# Substitutions in a minibinder against Amphinase-2

The target is Amphinase-2, from the frog Lobithates pipiens: KPKEDREWEKFKTKHITSQSVADFNCNRTMNDPAYTPDGQCKPINTFIHSTTGPVKEICRRATGRVNKSSTQQFTLTTCKNPIRCKYSQSNTTNFICITCRDNYPVHFVKTGKC

The starting design is an 81-residue minibinder: DDDEDEDADIDEDEYMLRHAIYQAALAVLRRDPNALPAAVREFNRLVRRAFPQSNQRRQRRLQRRLLRYLREEARRLRRQQ

The predicted pose of the binder on its target:
């Protein structure tokens, strides 16, 4: 597979969720072996409550590796500040800043515009 | 300062790097639970090296929280000796 496809697949797994915000649970999700295979708690991760299309659209006209701000807002859950793998959960609606590699989202930079 | 500022516009790579630095300092304590001053010095050294120009209030608050975690862990490890 092309390298960009692997990075996009990882981005989708790490940052895009089909769960509703009401059903989302940071402790359950962040402690899933897919996120912490060695038992170390990832310190922060933001989940975008969306299908993949609107997120991929952010990178539609990108060339090379570039950070881009979304033009629309997304419903987001940020899991952070683990104390012994117990997370604080913050739900918000905001723009996002992501890194595109050509037409593929590959890295989540932050909530808000770049 | 205010915990409300903590969540705004956090750059996740910087957050991850500060936590990695915390884990490096924690390794000092795991070798010797009585070496908290050395672990704190290592944490501060690595933060200065990685973020030499960071003065933002949000970043300082995260660093203080990580130092608190380090102290709490030192107490826990000493109790296990």
């Amino acid at each position: 597979k092309p390298k960009e496809d692997r990075e996009w697949e990882k981005f989708k797994t790490k940052h895009i969720t089909s769960q509703s915000v009401a059903d989302f649970n940071c402790n359950r999700t962040m402690n899933d072996p897919a996120y912490t295979p060695d038992g170390q708690c990832k310190p922060i991760n933001t989940f975008i409550h969306s299908t993949t299309g609107p997120v991929k659209e952010i990178c539609r006209r990108a060339t090379g590796r570039v950070n881009k701000s979304s033009t629309q807002q997304f419903t987001l859950t940020t899991c952070k500040n683990p104390i012994r793998c117990k997370y604080s959960q913050s739900n918000t609606t905001n723009f996002i800043c992501i890194t595109c590699r050509d037409n593929y989202p590959v890295h989540f930079v932050k909530t808000g515009k770049c | 300062d205010d915990d409300e500022d903590e969540d705004a516009d956090i750059d996740e790579d910087e957050y991850m790097l500060r936590h990695a630095i915390y884990q490096a300092a924690l390794a000092v304590l795991r070798r010797d639970p009585n070496a908290l001053p050395a672990a704190v010095r290592e944490f501060n050294r690595l933060v200065r090296r990685a973020f030499p120009q960071s003065n933002q209030r949000r970043q300082r608050r995260l660093q203080r929280r990580l130092l608190r975690y380090l102290r709490e862990e030192a107490r826990r490890l000493r109790r296990q000796q």

The target site combines strand residues I44 to T46, K80 and H107 to T111 with loop residues K42, P43 and N81 to R84, plus H15 on a helix. It offers basic side chains, nonpolar patches and backbone groups available for hydrogen bonding. The binder has an acidic N-terminal loop followed by three helices.

All structures and outcomes here are computed rather than measured, so read each binding effect as a prediction. Every design is compared with the parent sequence, meaning the best design up to that point.

## Design 1: M16A/V47F

M16A shortens a side chain in binder helix 1, and V47F enlarges one in helix 2. The starting design has no reliable placement on the target, so neither original residue has assignable contacts.

Computed binding stays just as poor. The placement remains uncertain, and both substitutions are dropped.

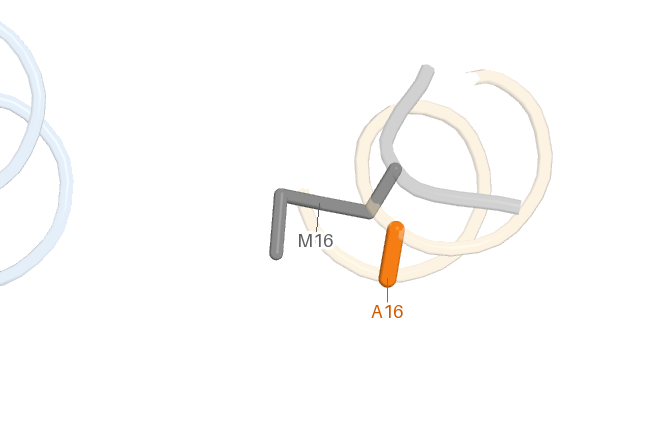
M16A with the old binder laid onto the new pose, old side chain gray and new one orange; target residues, blue in close-ups, are too distant to appear. The close-ups each come from a single predicted structure, whose polar contacts are dashed; the text goes by what most predictions agree on, which may be fewer bonds.

## Design 2: E12M/R65F

Charged residues in binder helices 1 and 3 become hydrophobic, again with no dependable starting contacts.

Predicted affinity is as low as before. There is still no trustworthy interface to interpret, and the starting design remains the parent sequence.

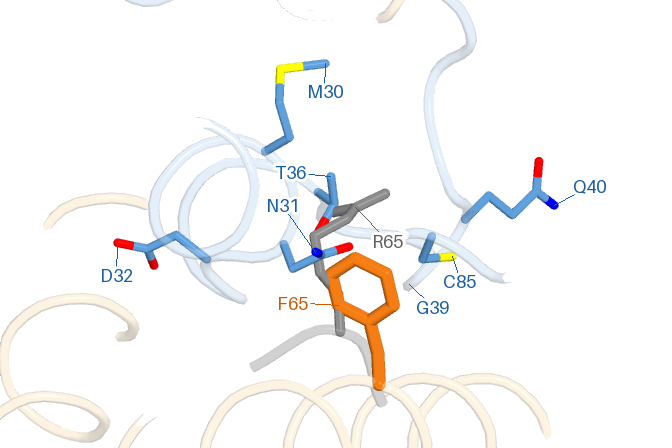
R65F with the old binder laid onto the new pose, near target residues including M30, N31, D32 and Q40.

## Design 3: D9G

Binder D9, in the acidic loop, loses its side chain. Its contacts in the parent sequence cannot be assigned.

Computed binding goes up sharply. The binder now adopts a defined pose, with the G9 backbone hydrogen bonding to target T111. Glycine allows backbone angles that other residues disfavor, which may let the loop settle against this strand. Removing a charge from a very acidic stretch could also help. D9G is carried forward.

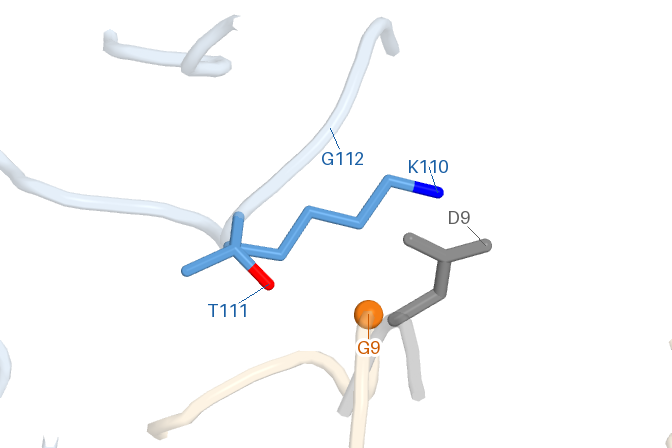
D9G beside target K110, T111 and G112.

## Design 4: I10V/H19W

Binder loop residue I10 only grazes target V109 and K110, while H19 in helix 1 rests on target P43 and P82.

The pair leaves predicted affinity about the same and is not kept. V10 remains peripheral, and W19 adds contact with target N81. Binder A8 gains a backbone hydrogen bond with target T111, but binder Y15 loses its packing against target P43 and K80, so gains and losses may cancel.

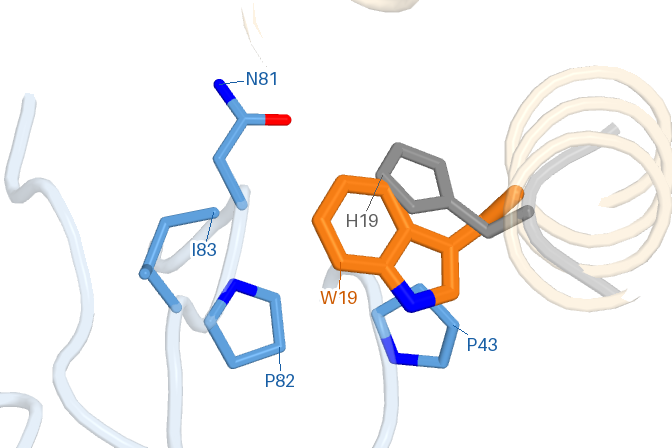
H19W with target P43, N81, P82 and I83.

## Design 5: D5E

Binder loop residue D5 forms a salt bridge with target K80. Glutamate keeps the charge and adds a methylene.

Computed binding hardly moves, so D5 stays. E5 has no persistent partner, but binder E4 now engages target K80 and S88. Neighboring acidic residues seem able to stand in for each other here.

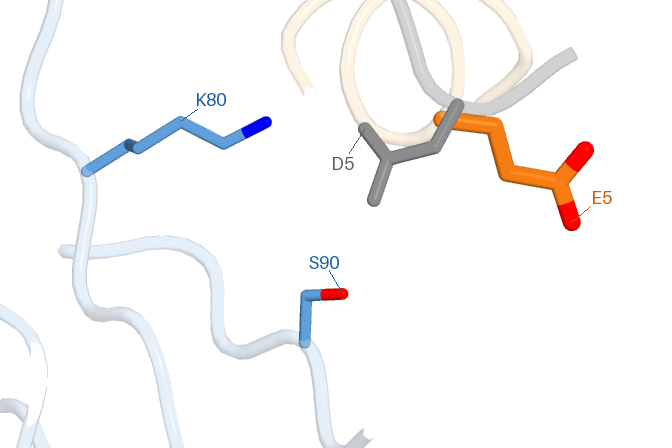
D5E with target K80 and S90.

## Design 6: Y69I

In binder helix 3, Y69 lies against target P82 and I83. Isoleucine is nonpolar but lacks the ring and hydroxyl.

The substitution is computed to be roughly neutral and is set aside. I69 keeps the contact with target I83 and gives up P82, suggesting that a smaller hydrophobic group is enough.

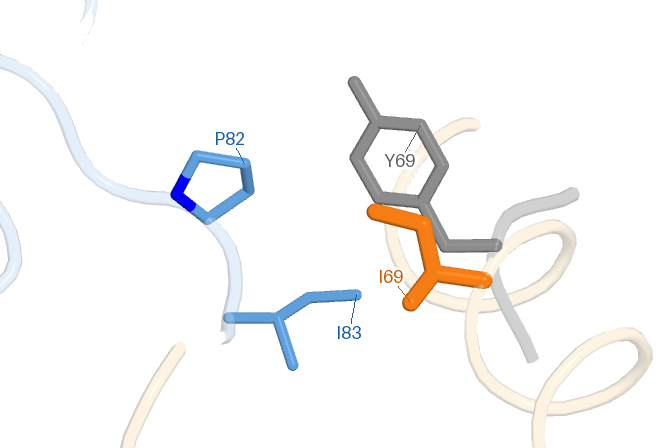
Y69I next to target P82 and I83.

## Design 7: H19Y

Tyrosine replaces the binder histidine that sits on target P43 and P82.

Predicted affinity is essentially unchanged, and the parent sequence keeps H19. Y19 retains the proline contacts and hydrogen bonds to target N81, as binder D7, Y15 and R65 now do. Such bonds may gain little because they replace bonds to water, and binder Y15 also loses contact with target K80.

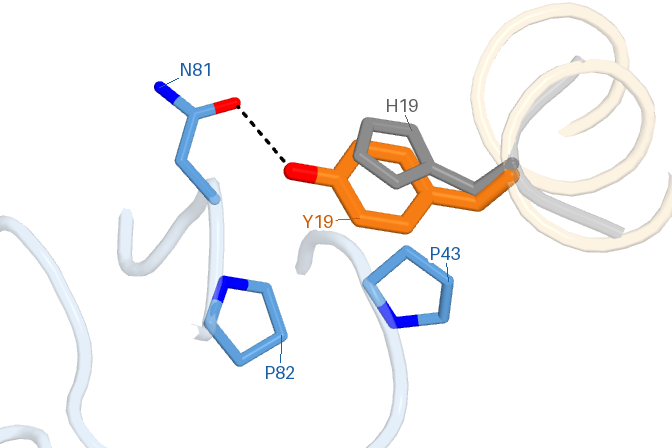
H19Y with target P43, N81 and P82.

## Design 8: D11S/H19W

Binder D11, just before helix 1, makes only glancing contact with target V109 and K110. It becomes serine, while H19, on target P43 and P82, again becomes tryptophan.

This combination is predicted to strengthen binding, and both substitutions are carried forward. S11 fits against target V109, W19 covers target P43, N81 and P82, and binder Y15 gains a hydrogen bond to N81. A small neutral residue plausibly suits the nonpolar V109 better than a carboxylate does. The neutral result for I10V/H19W points toward D11S, but without D11S alone, a joint effect remains possible.

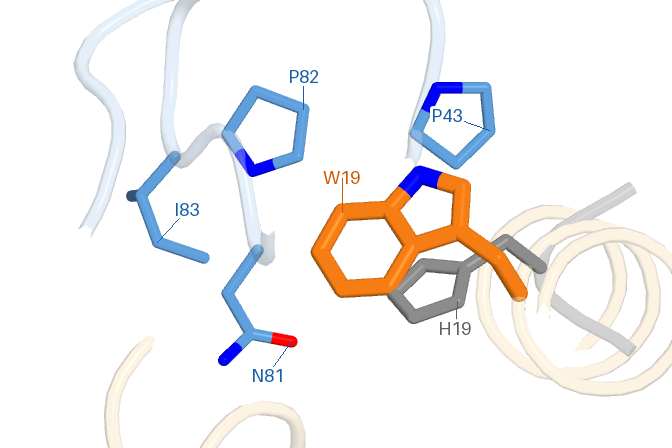
H19W alongside target P43, N81, P82 and I83.

## Design 9: Q53R

Binder Q53, in the loop between helices 2 and 3, has no lasting contact with the target.

Arginine here makes no appreciable difference to computed binding and is not retained. R53 also stays off the interface, while binder Y15 and Y69 trade contacts with target N81 for contacts with the nearby prolines.

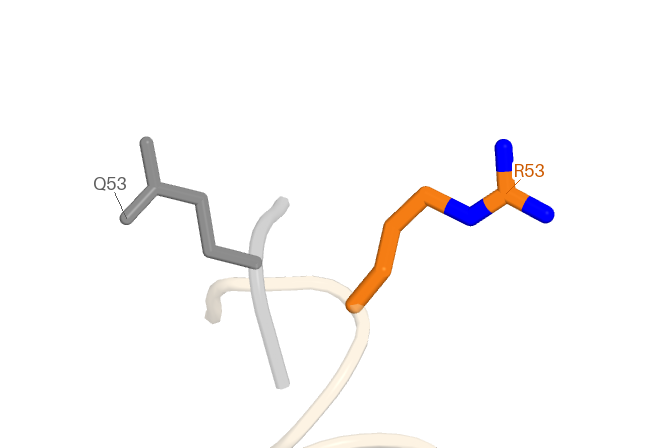
Q53R, with no target residue near enough to show.

## Design 10: I10V/Q53R

Binder I10, which just brushes target K110, is shortened, and the noncontacting Q53 becomes arginine.

Predicted affinity holds level, leaving the parent sequence as it is. V10 skims target V109 and K110, and R53 finds no partner. Both side chains probably lie too far out to matter much.

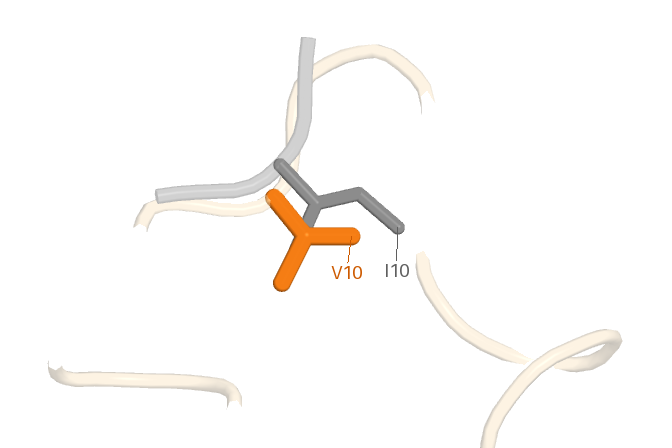
I10V, with no target residue close enough to be drawn.

## Design 11: Y69E

In the current parent sequence, binder Y69 leans on target N81 and I83. Glutamate replaces its ring with a negative charge.

Computed binding goes down, so Y69 stays. E69 scarcely reaches I83, and the salt bridges from binder D7 to target K80 and from binder E73 to target R84 disappear. Since isoleucine is tolerated in design 6, the likely problem is losing nonpolar contact with I83, rather than losing the ring itself.

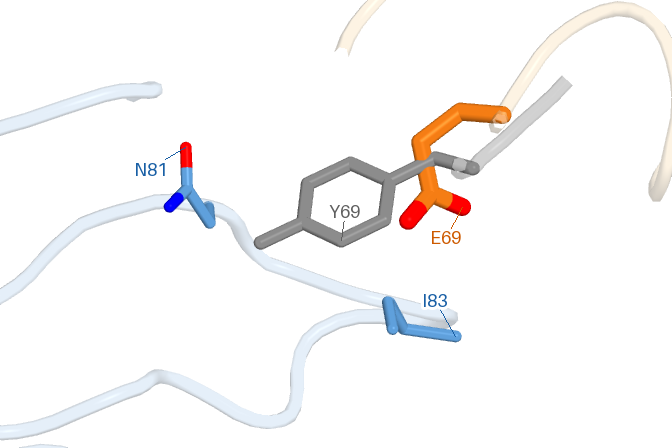
Y69E beside target N81 and I83.

## Design 12: E12Y

Binder E12, at the start of helix 1, nestles against target I44, N45 and F108. It hydrogen bonds to the side chain and backbone of target T46, and its own backbone pairs with that of target V109.

With tyrosine here, predicted affinity decreases steeply, and the substitution is discarded. Y12 keeps those interactions, so its own contacts do not explain the drop. Elsewhere, binder S11, D13 and Y15 lose contacts with target V109, H107 and K80, respectively. The bulky ring may displace its neighbors, or this basic site may prefer a negative charge.

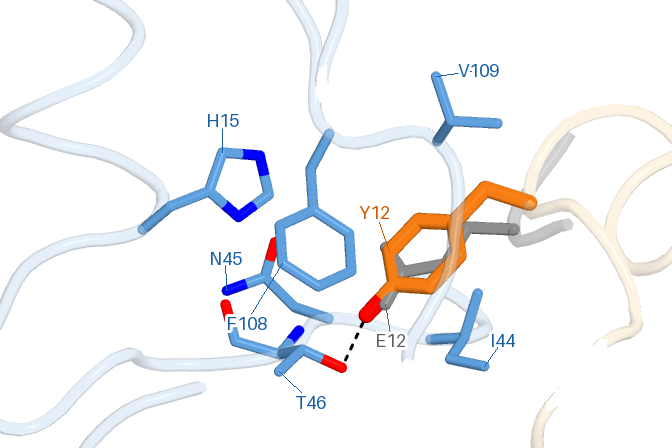
E12Y among target H15, I44, N45, T46, F108 and V109.

## Design 13: V40A/R49T/Y69E

Binder V40 and R49 are in helix 2 and make no sustained target contact, whereas Y69 touches target N81 and I83.

The set is computed to be strongly unfavorable, and none of it is kept. E69 again nearly loses I83, while A40 and T49 remain off the interface. Y69E probably accounts for part of the loss. The rest could reflect a less stable helix 2, as threonine favors helices less than arginine, but neither helix 2 substitution is tested alone.

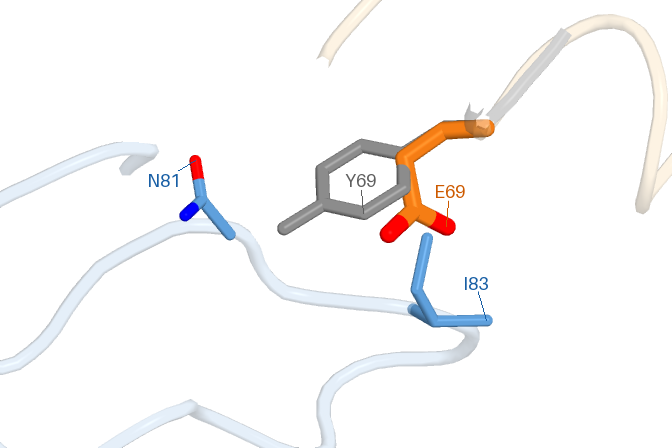
Y69E with target N81 and I83.

## Design 14: E6D/V40A/Q53R

These substitutions fall in the binder's acidic loop, helix 2 and the loop after it. None of the original residues contacts the target consistently.

Predicted affinity increases slightly, and all three are kept. D6 makes marginal contact with target K80, while A40 and R53 have no regular partners. The contacts do not clearly explain the gain, and no single substitution can be credited.

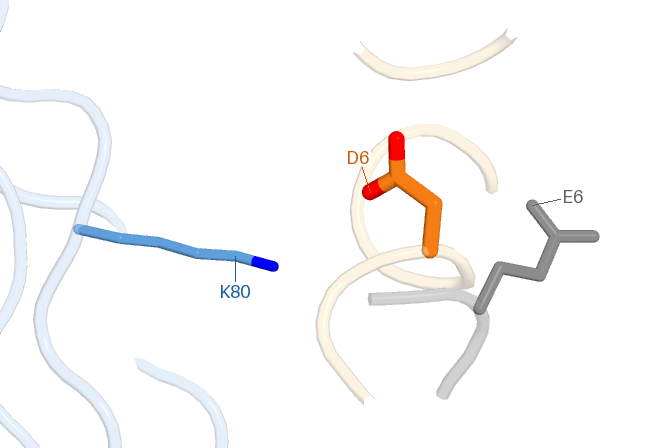
E6D near target K80.

## The resulting sequence

Design 14 ranks highest overall: DDDEDDDAGISEDEYMLRWAIYQAALAVLRRDPNALPAAAREFNRLVRRAFPRSNQRRQRRLQRRLLRYLREEARRLRRQQ

It carries E6D/D9G/D11S/H19W/V40A/Q53R. Its computed binding is far stronger than that of the starting design, although the modeled interface is only moderately certain.

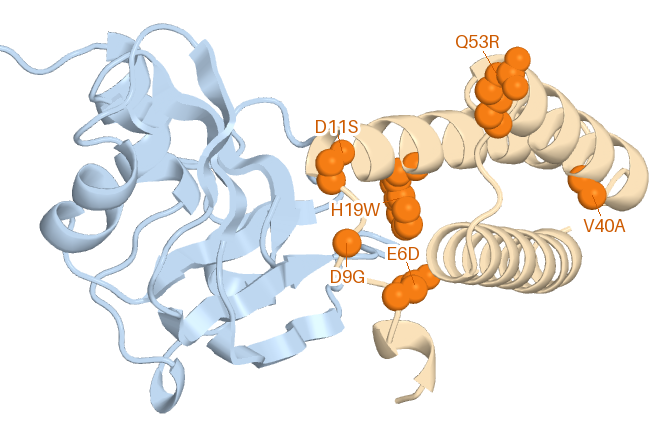
The final complex, with the target pale blue, the binder pale orange and side chains that differ from the start as orange spheres.

## What this target wants from a binder

Along the target's H107 to T111 strand, the predictions favor glycine at binder position 9, the clearest gain in the series, and glutamate at 12, reaching across to target T46. Serine at 11, against target V109, is favored together with tryptophan at 19, over target P43 and P82. Position 69 appears to need nonpolar surface against target I83, which either tyrosine or isoleucine supplies.

In the final model, binder Y15 and M16 also cover target I44 and P43, and binder D13 hydrogen bonds to target H107. Acidic binder residues D7 and E73 pair with target K80 and R84. None of these binder positions is tested individually, so their importance is inferred from the structure.

The predictions argue against tyrosine at 12 and glutamate at 69. They also give little reason to pursue extra hydrogen bonds to target N81 for their own sake, or conservative substitutions at binder positions 5 and 10.